The target is an SMI1/KNR4 family protein from Paenibacillaceae.

Target sequence: MEMMELRIPAGFAVCYNKFYDVEPEPDADGFIKNWHYFTEDLLQIIQMRLEKGEWIVPKSGQERLIIDLGWSPDSSASGEYLLVVVNDNWDTLKEMRSRNRFEIKETLEHWLELIRAEAI

Starting minibinder sequence: HKLREFSPDMSEEEKAEFFKEFREGGATPEEARKIFEELRKNFPEIIEKLKGNKKALVELIWGYKDLRANYIKDPKERQEISKLKEEAKEVLSQ

The two are predicted to dock like this:
Amino acid sequence: MEMMELRIPAGFAVCYNKFYDVEPEPDADGFIKNWHYFTEDLLQIIQMRLEKGEWIVPKSGQERLIIDLGWSPDSSASGEYLLVVVNDNWDTLKEMRSRNRFEIKETLEHWLELIRAEAI
Amino acid sequence: HKLREFSPDMSEEEKAEFFKEFREGGATPEEARKIFEELRKNFPEIIEKLKGNKKALVELIWGYKDLRANYIKDPKERQEISKLKEEAKEVLSQ
Repeated sequence: MEMMELRIPAGFAVCYNKFYDVEPEPDADGFIKNWHYFTEDLLQIIQMRLEKGEWIVPKSGQERLIIDLGWSPDSSASGEYLLVVVNDNWDTLKEMRSRNRFEIKETLEHWLELIRAEAI
Repeated sequence: HKLREFSPDMSEEEKAEFFKEFREGGATPEEARKIFEELRKNFPEIIEKLKGNKKALVELIWGYKDLRANYIKDPKERQEISKLKEEAKEVLSQ
């Protein structure tokens, strides 16, 4: 079982990554048998800042952009991937939903490029 | 290491430090579960006390997300945490 291959440009910190190249296996009662690959907490990326020659990851209470991927509803066979860009206040700046992990990968990589270009 | 017990009466600095420990993964699974049960039990009181406190609500929302991500393995409990997180986000948007 392999992780999804992601092109993450410089300037981004990956906080965690459980985004796998895997299909959901439905179970009884609307859950997923292999549910740990289909949770609301699959991938989180934070844009870093370069300050005095060091890459700094912004903390809660600071200005930051967070790219967050999960399967919603958590562990639900009727769910789908939810990819968002939010700020520190949880305002949704971009949102995309798909059951297709390859569409998610392509959109994520595109959004990271847009974010990097705008933060310059 | 020891996690402080959450109390709605804690100062703003104490609340921020409490939620920071969750975000940094400083709890044992047993500690995290106990804290989740206290947060669940006291959710209405916590939310009422935190109304209008944007920083504390943001920290709570991150805390629920990190608690779920790092410590809760049961799918039904994960969905319960998600609901509490969404309720907190709704209050934050007010």

All structures and outcomes here are computed predictions about the binding interface, not measurements.

## K2E+K15L+K65M+A69L

What happens when the binder's helix 3 turns more hydrophobic with K65M+A69L, alongside K2E+K15L away from the interface? K65 forms salt bridges with target D41 and D68 and lies against target W90, while A69 touches target D41.

The variant is predicted to bind worse. It has no reliable placement, possibly because methionine cannot pair with those acids, though any of the substitutions could contribute.

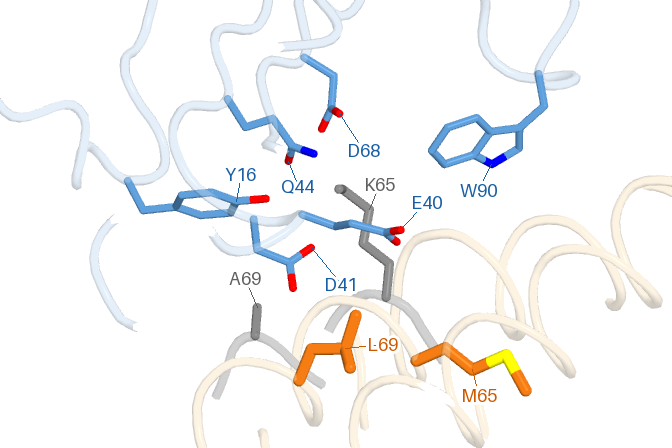
K65M+A69L laid onto the earlier pose, with old side chains in gray, new ones in orange and target residues, including D41, D68 and W90, in blue. Dashes in these pictures mark polar contacts in a single prediction; the description keeps to bonds found in a majority of the models.

## R68I+K85E

How does the binder fare with less positive charge, through R68I+K85E? R68 in helix 3 forms salt bridges with target E40 and D41, and K85 in helix 4 has no steady partner.

The modelled interface improves, and this variant becomes the incumbent, the design that further substitutions build on. I68 rests against target E40, which now pairs with binder K65, so the lysine may compensate for the missing arginine. E85 sits near that same acid, a pairing of like charges that does not explain the gain.

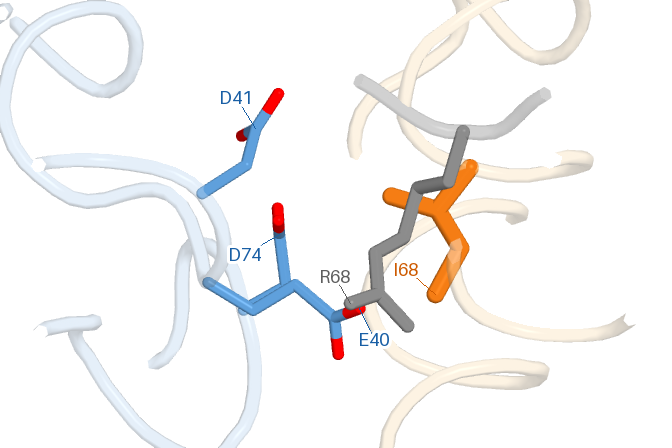
R68I beside target E40, D41 and D74.

## V58A+I68T+Q79N+S82R

What if V58A+I68T+Q79N+S82R reshapes helices 3 and 4 together? On the target, V58 meets N89, I68 meets E40, and Q79 meets F31 and S76. Binder S82 hydrogen-bonds to target E40 and the backbone of target D74.

By the model, this variant is far less likely to bind. No dependable pose emerges. Arginine may be too large for the serine's niche, but the other substitutions could also cost packing.

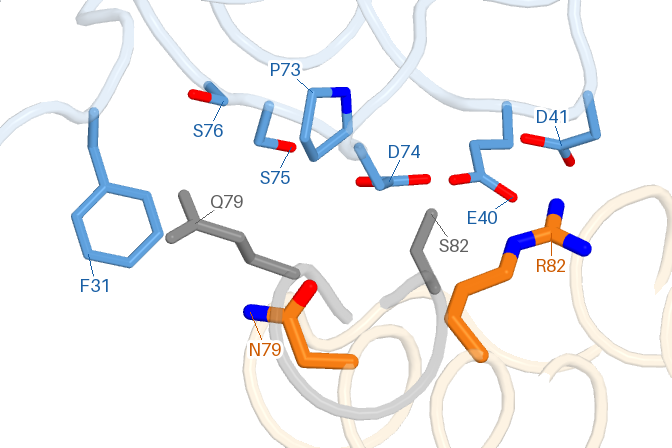
S82R+Q79N among target F31, E40, P73, D74 and S76.

## K76Y+S82G

Does helix 4 suit K76Y+S82G? K76 leans on target F31, and S82 nestles against target P73 and D74.

The result is expected to be a much weaker binder, and its position on the target is uncertain. Glycine removes a hydrogen-bonding hydroxyl and tends to loosen helices, a plausible cause that cannot be separated from the tyrosine's effect.

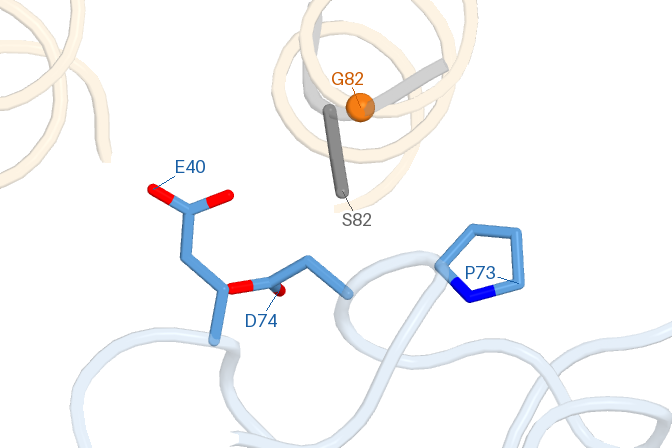
S82G laid onto the earlier pose, near target E40, P73 and D74.

## E86W

What does a large aromatic do in helix 4? E86W replaces a glutamate that hydrogen-bonds to target S72 and forms a salt bridge with target R97.

The modelled interface deteriorates sharply. The tryptophan only grazes target R97, and binder I68 loses contact with target E40. The rigid ring probably finds no pocket here and disturbs the neighboring fit.

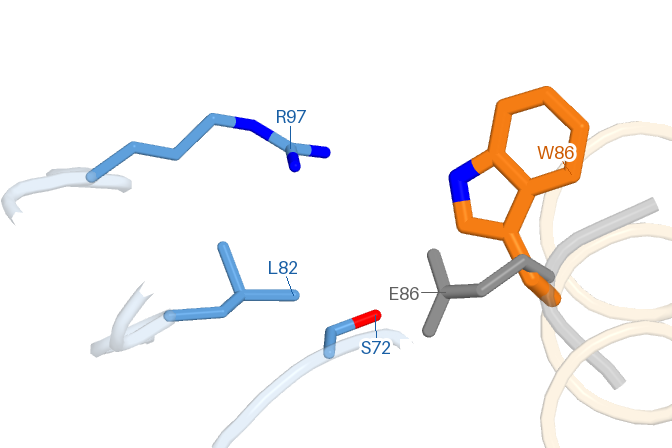
E86W with target S72, L82 and R97.

## V58S

How does a small polar residue compare with valine in helix 3? V58S changes a side chain that sits against target N89.

This variant is predicted to bind better and becomes the incumbent. Serine keeps the contact, and binder I61 regains one with target W90, although salt bridges from binder K54 and E86 to target D91 and R97 disappear. Serine may suit its polar neighbor and let the helix settle against the target's tryptophan.

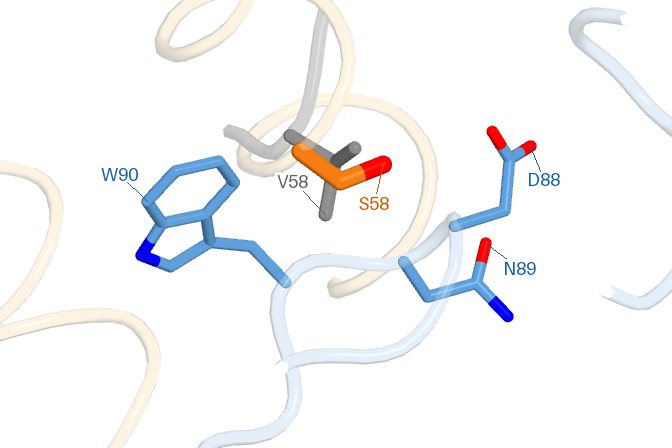
V58S next to target D88, N89 and W90.

## K55R+R78L

What follows from K55R+R78L? K55 in helix 3 just brushes target N89. R78 in helix 4 lies against target W35 and T39 and forms salt bridges with target D41 and D74.

The pair is predicted to be severely damaging, leaving no trustworthy pose. R78L is the likelier cause, since leucine has neither the reach nor the charge to engage those aspartates.

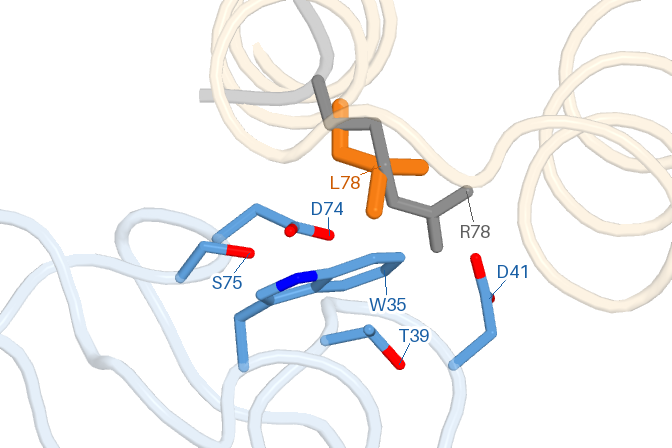
R78L among target W35, T39, D41 and D74.

## E86V

Does the binder need the hydrogen bond from its E86 to target S72? E86V puts in a small side chain that cannot make it.

The substitution is predicted to be tolerated, with no real gain, so the incumbent stays. Valine hardly reaches target S72, while binder Q79 gains a hydrogen bond to the backbone of target S75. The original bond appears dispensable.

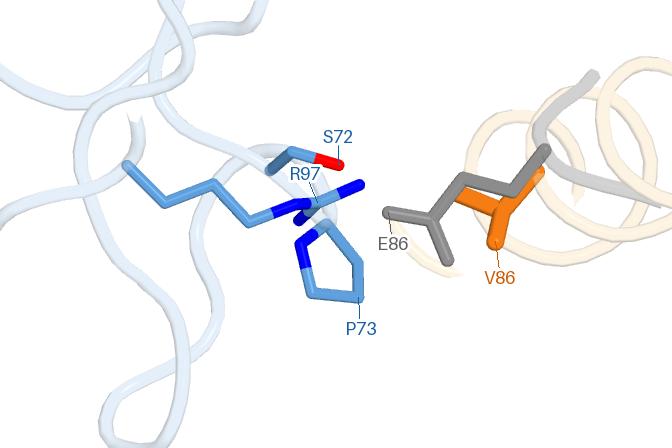
E86V near target S72, P73 and R97.

## I61Y+K65Q+I68K+K76W

How does the interface respond to I61Y+K65Q+I68K+K76W? In helix 3, I61 and K65 touch target W90, K65 pairs with target E40 and D68, and I68 meets target E40. K76 rests on target F31.

Binding is predicted to be far worse, and the binder adopts a different pose. Y61 now meets target F31 and D74, W76 meets target Q44, and K68 pairs with target E40, while Q65 makes only faint contact. The substitutions probably undo the original fit around target W90.

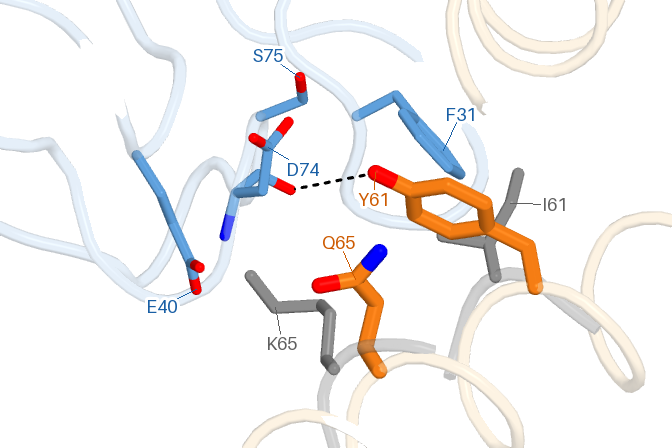
K65Q+I61Y with the old binder laid onto the new pose, near target F31, E40 and D74.

## R23L+R78K+K83R+E86D

What do the charge-preserving swaps R78K+K83R+E86D do alongside R23L? R23 in helix 1 hydrogen-bonds to target S60 and pairs with target D88. In helix 4, R78 bridges target D41 and D74, K83 touches target P73, and E86 bonds to target S72.

The model makes this variant much less likely to bind and cannot place it with confidence. Leucine cannot make R23's polar contacts, and lysine may not span both aspartates as arginine does, though neither effect is isolated.

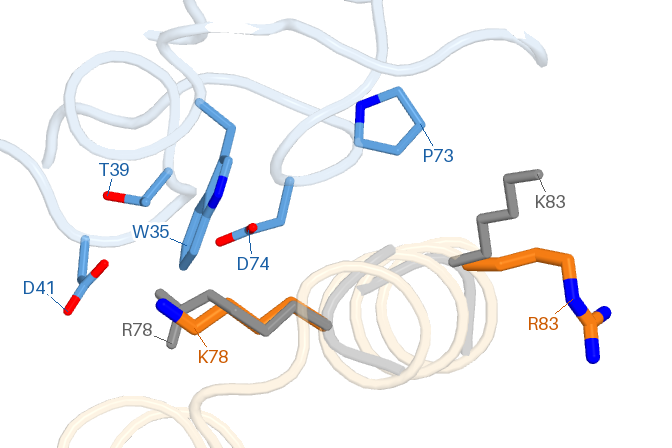
R78K+K83R laid onto the earlier pose, with target D41, P73 and D74.

## W62Y

Can one aromatic stand in for another in helix 3? W62Y replaces a tryptophan that lies against target I66 and W90 and hydrogen-bonds to the backbone of target D88.

This substitution alone is expected to give a far weaker binder. Tyrosine touches target V86 and W90 but loses target I66 and the backbone bond, and binder S58 and I61 lose their contacts too. The site seems to need the indole's shape and its hydrogen-bonding NH.

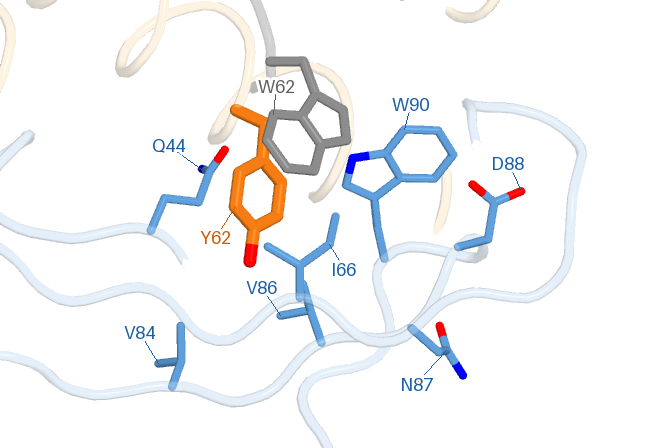
W62Y among target I66, V86, D88 and W90.

## E86R

Does charge matter at binder position 86? E86R reverses it, replacing the glutamate that bonds to target S72.

Predicted binding is about the same, and the incumbent is kept. Arginine lies against target P73 but near the like charge of target R97, while binder Q79 gains hydrogen bonds to the backbones of target G30 and S75. With valine also tolerated, tryptophan's problem looks like one of shape.

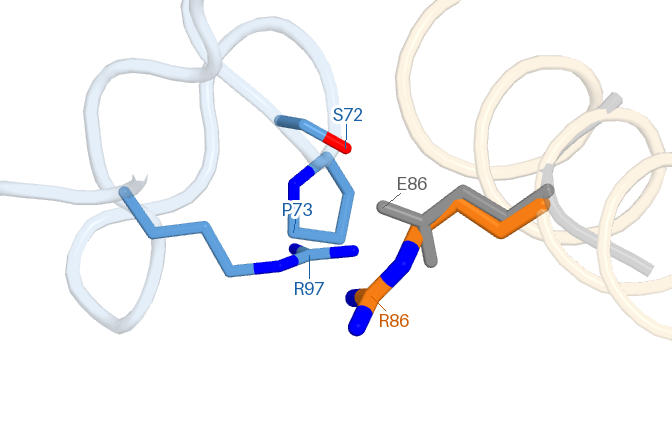
E86R beside target S72, P73 and R97.

## P75H+K76M

What does P75H+K76M do at the start of helix 4? P75 sits against target W35, and K76 against target F31.

Together they are predicted to be very damaging. With no reliable pose, there are no contacts to explain why, though proline may both start the helix well and fit the face of the target's tryptophan.

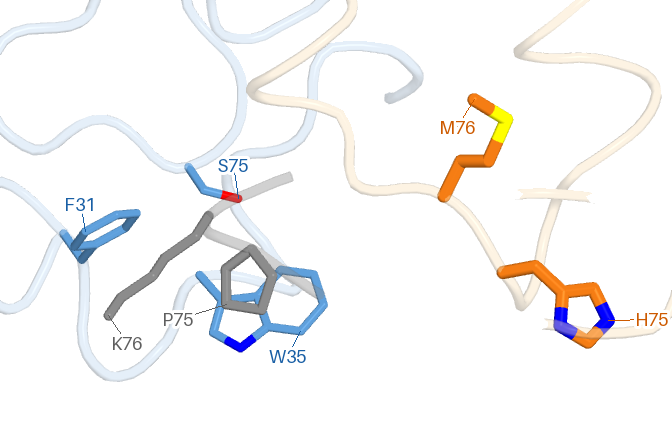
P75H+K76M laid onto the earlier pose, by target F31 and W35.

## R23Q+L92A

How much do the side chains changed by R23Q+L92A contribute? R23 engages target S60 and D88, close to the like charge of target R64. L92, late in helix 4, touches target W90.

The modelled interface deteriorates. Glutamine only skims target S60, and alanine has no steady contact. A restored salt bridge from binder K54 to target D91 apparently cannot offset those losses.

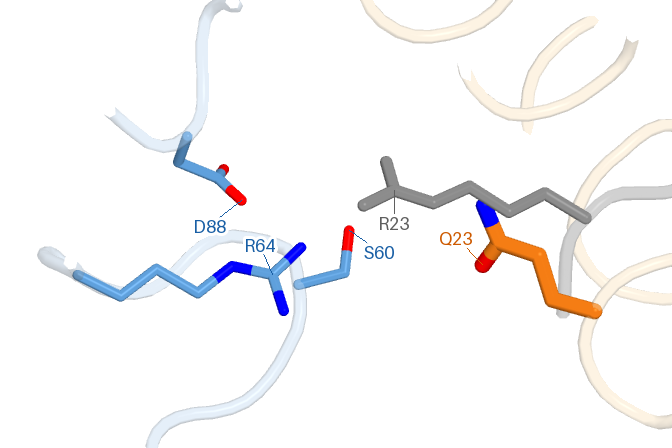
R23Q with target S60, R64 and D88.

## A69L+L92F

Is there room for the larger hydrophobic side chains of A69L+L92F? A69 touches target D41, and L92 touches target W90.

The variant is predicted to bind far worse. Both contacts survive, with L69 also reaching target Y16 and F92 reaching target D91, so the contacts offer no clear explanation. Crowding acidic groups with nonpolar bulk is one possibility.

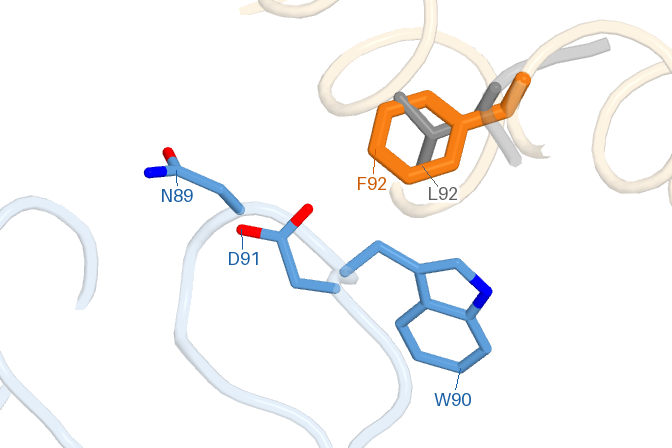
L92F against target N89, W90 and D91.

## E12K+S58V+Q79E+K83E

What comes of E12K+S58V+Q79E+K83E? E12 in helix 1 has no steady partner, S58 meets target N89, Q79 meets target F31 and S76, and K83 meets target P73.

A much weaker binder is expected, with no settled position on the target. The new glutamates may be repelled by nearby target D74, and S58V undoes an earlier gain.

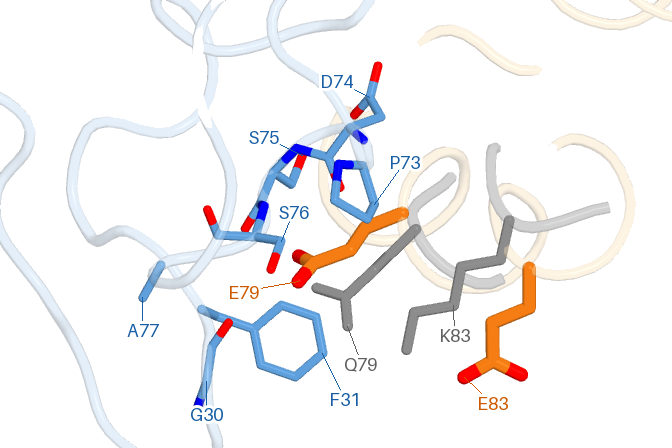
Q79E+K83E laid onto the earlier pose, near target F31, P73, D74 and S76.

## N53S+G63A+K65R+E90R

What about N53S+G63A+K65R+E90R? K65 pairs with target E40 and D68 and lies against target W90. Binder N53 in a loop, G63 in helix 3 and E90 in helix 4 make no steady target contact.

The variant is expected to be a stronger binder and takes over as the incumbent. R65 keeps the lysine's partners and the others still have none, so contacts alone do not explain the gain. Arginine may span the acids better, or alanine may steady helix 3, but no single substitution can be credited.

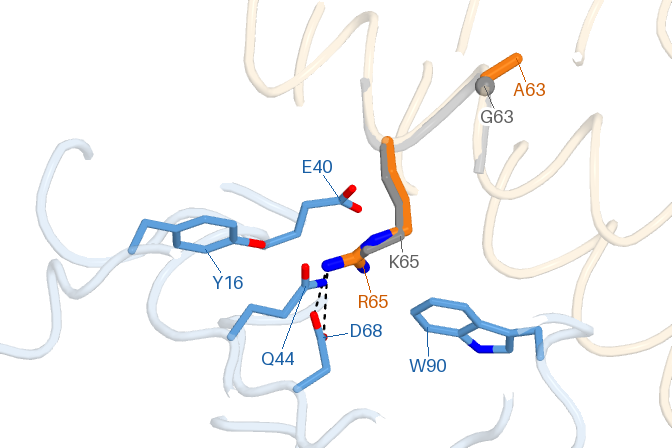
K65R+G63A with target E40, D68 and W90.

## R23E+R78P

How does the binder respond when R23E+R78P replaces two arginines? R23 forms a salt bridge with target D88, as R78 does with target D41 and D74.

Binding becomes far less likely by the model, which finds no convincing pose. Glutamate would probably repel target D88, while proline cannot form salt bridges and may distort helix 4.

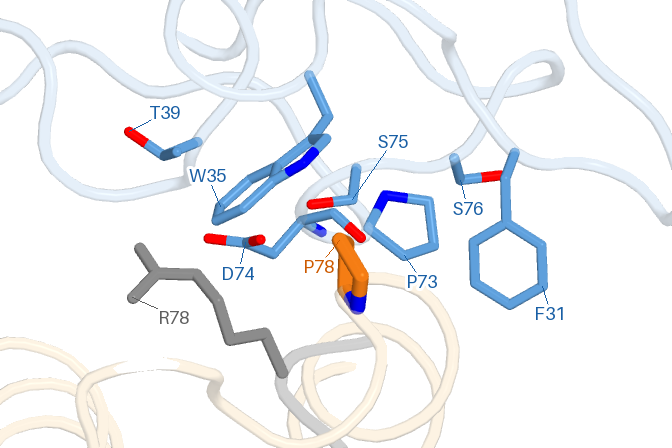
R78P laid onto the earlier pose, among target W35, T39 and D74.

## I68R+E85L

What if arginine returns to binder position 68, in I68R+E85L? I68 rests against target E40, and E85 sits near the same acid.

This variant is predicted to bind worse, so the incumbent stands. R68 again pairs with target E40 and D41, and L85 has no steady contact. Meanwhile binder R65, R23 and S58 lose their links to target E40, D88 and N89, respectively. R68 may compete with R65 and shift the binder, although E85L could also matter.

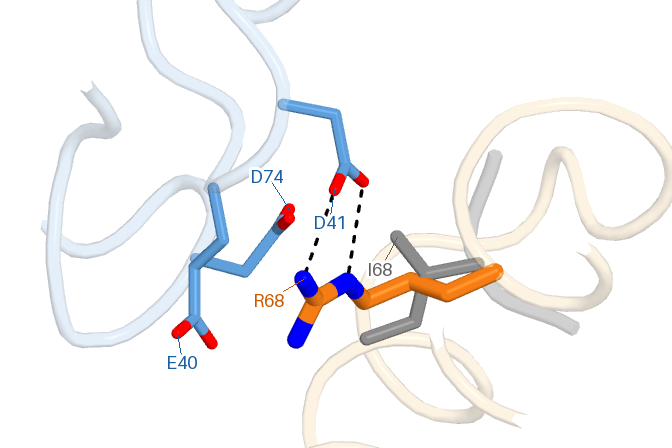
I68R beside target E40, D41 and D74.

## What this target wants

The best design overall carries N53S+V58S+G63A+K65R+R68I+K85E+E90R. It is predicted to bind far better than the starting design, with a confidently modelled interface.

Its sequence: HKLREFSPDMSEEEKAEFFKEFREGGATPEEARKIFEELRKNFPEIIEKLKGSKKALSELIWAYRDLIANYIKDPKERQEISKLEEEAKRVLSQ

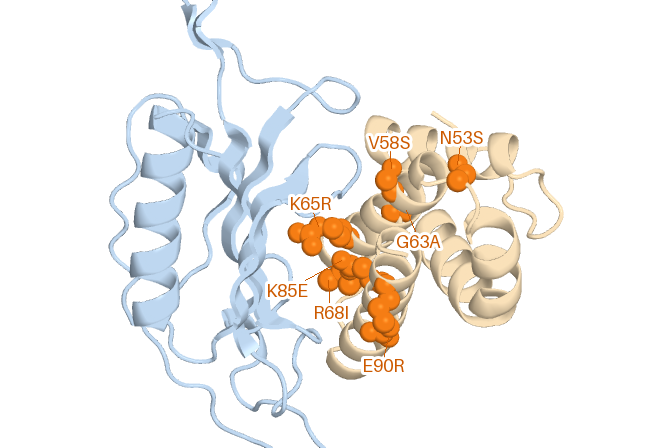
The final complex, with the target in pale blue, the binder in pale orange and side chains that differ from the start as orange spheres.

The predictions favor a binder that surrounds target W90 and offers positive charge to the target's acids. Tryptophan at binder position 62 has the most direct support, since even tyrosine is a poor replacement. Binder I61, R65, K89 and L92 also gather around target W90, and serine is preferred to valine at binder position 58.

The favored charge pattern puts binder R65 against target E40 and D68, R78 against target D41 and D74, and R23 against target D88, with a neutral isoleucine at binder position 68. Along helix 4, P75, K76 and Q79 cover target W35 and F31, and the small S82 bonds to the backbone of target D74. These preferences come from combined substitutions, so each is less certain.

Binder position 86 accepts glutamate, valine or arginine, but the predictions disfavor tryptophan there. More tentatively, they argue against replacing the interface arginines, adding acids near target D74, enlarging binder positions 69 and 92 together, or putting glycine or proline within helix 4.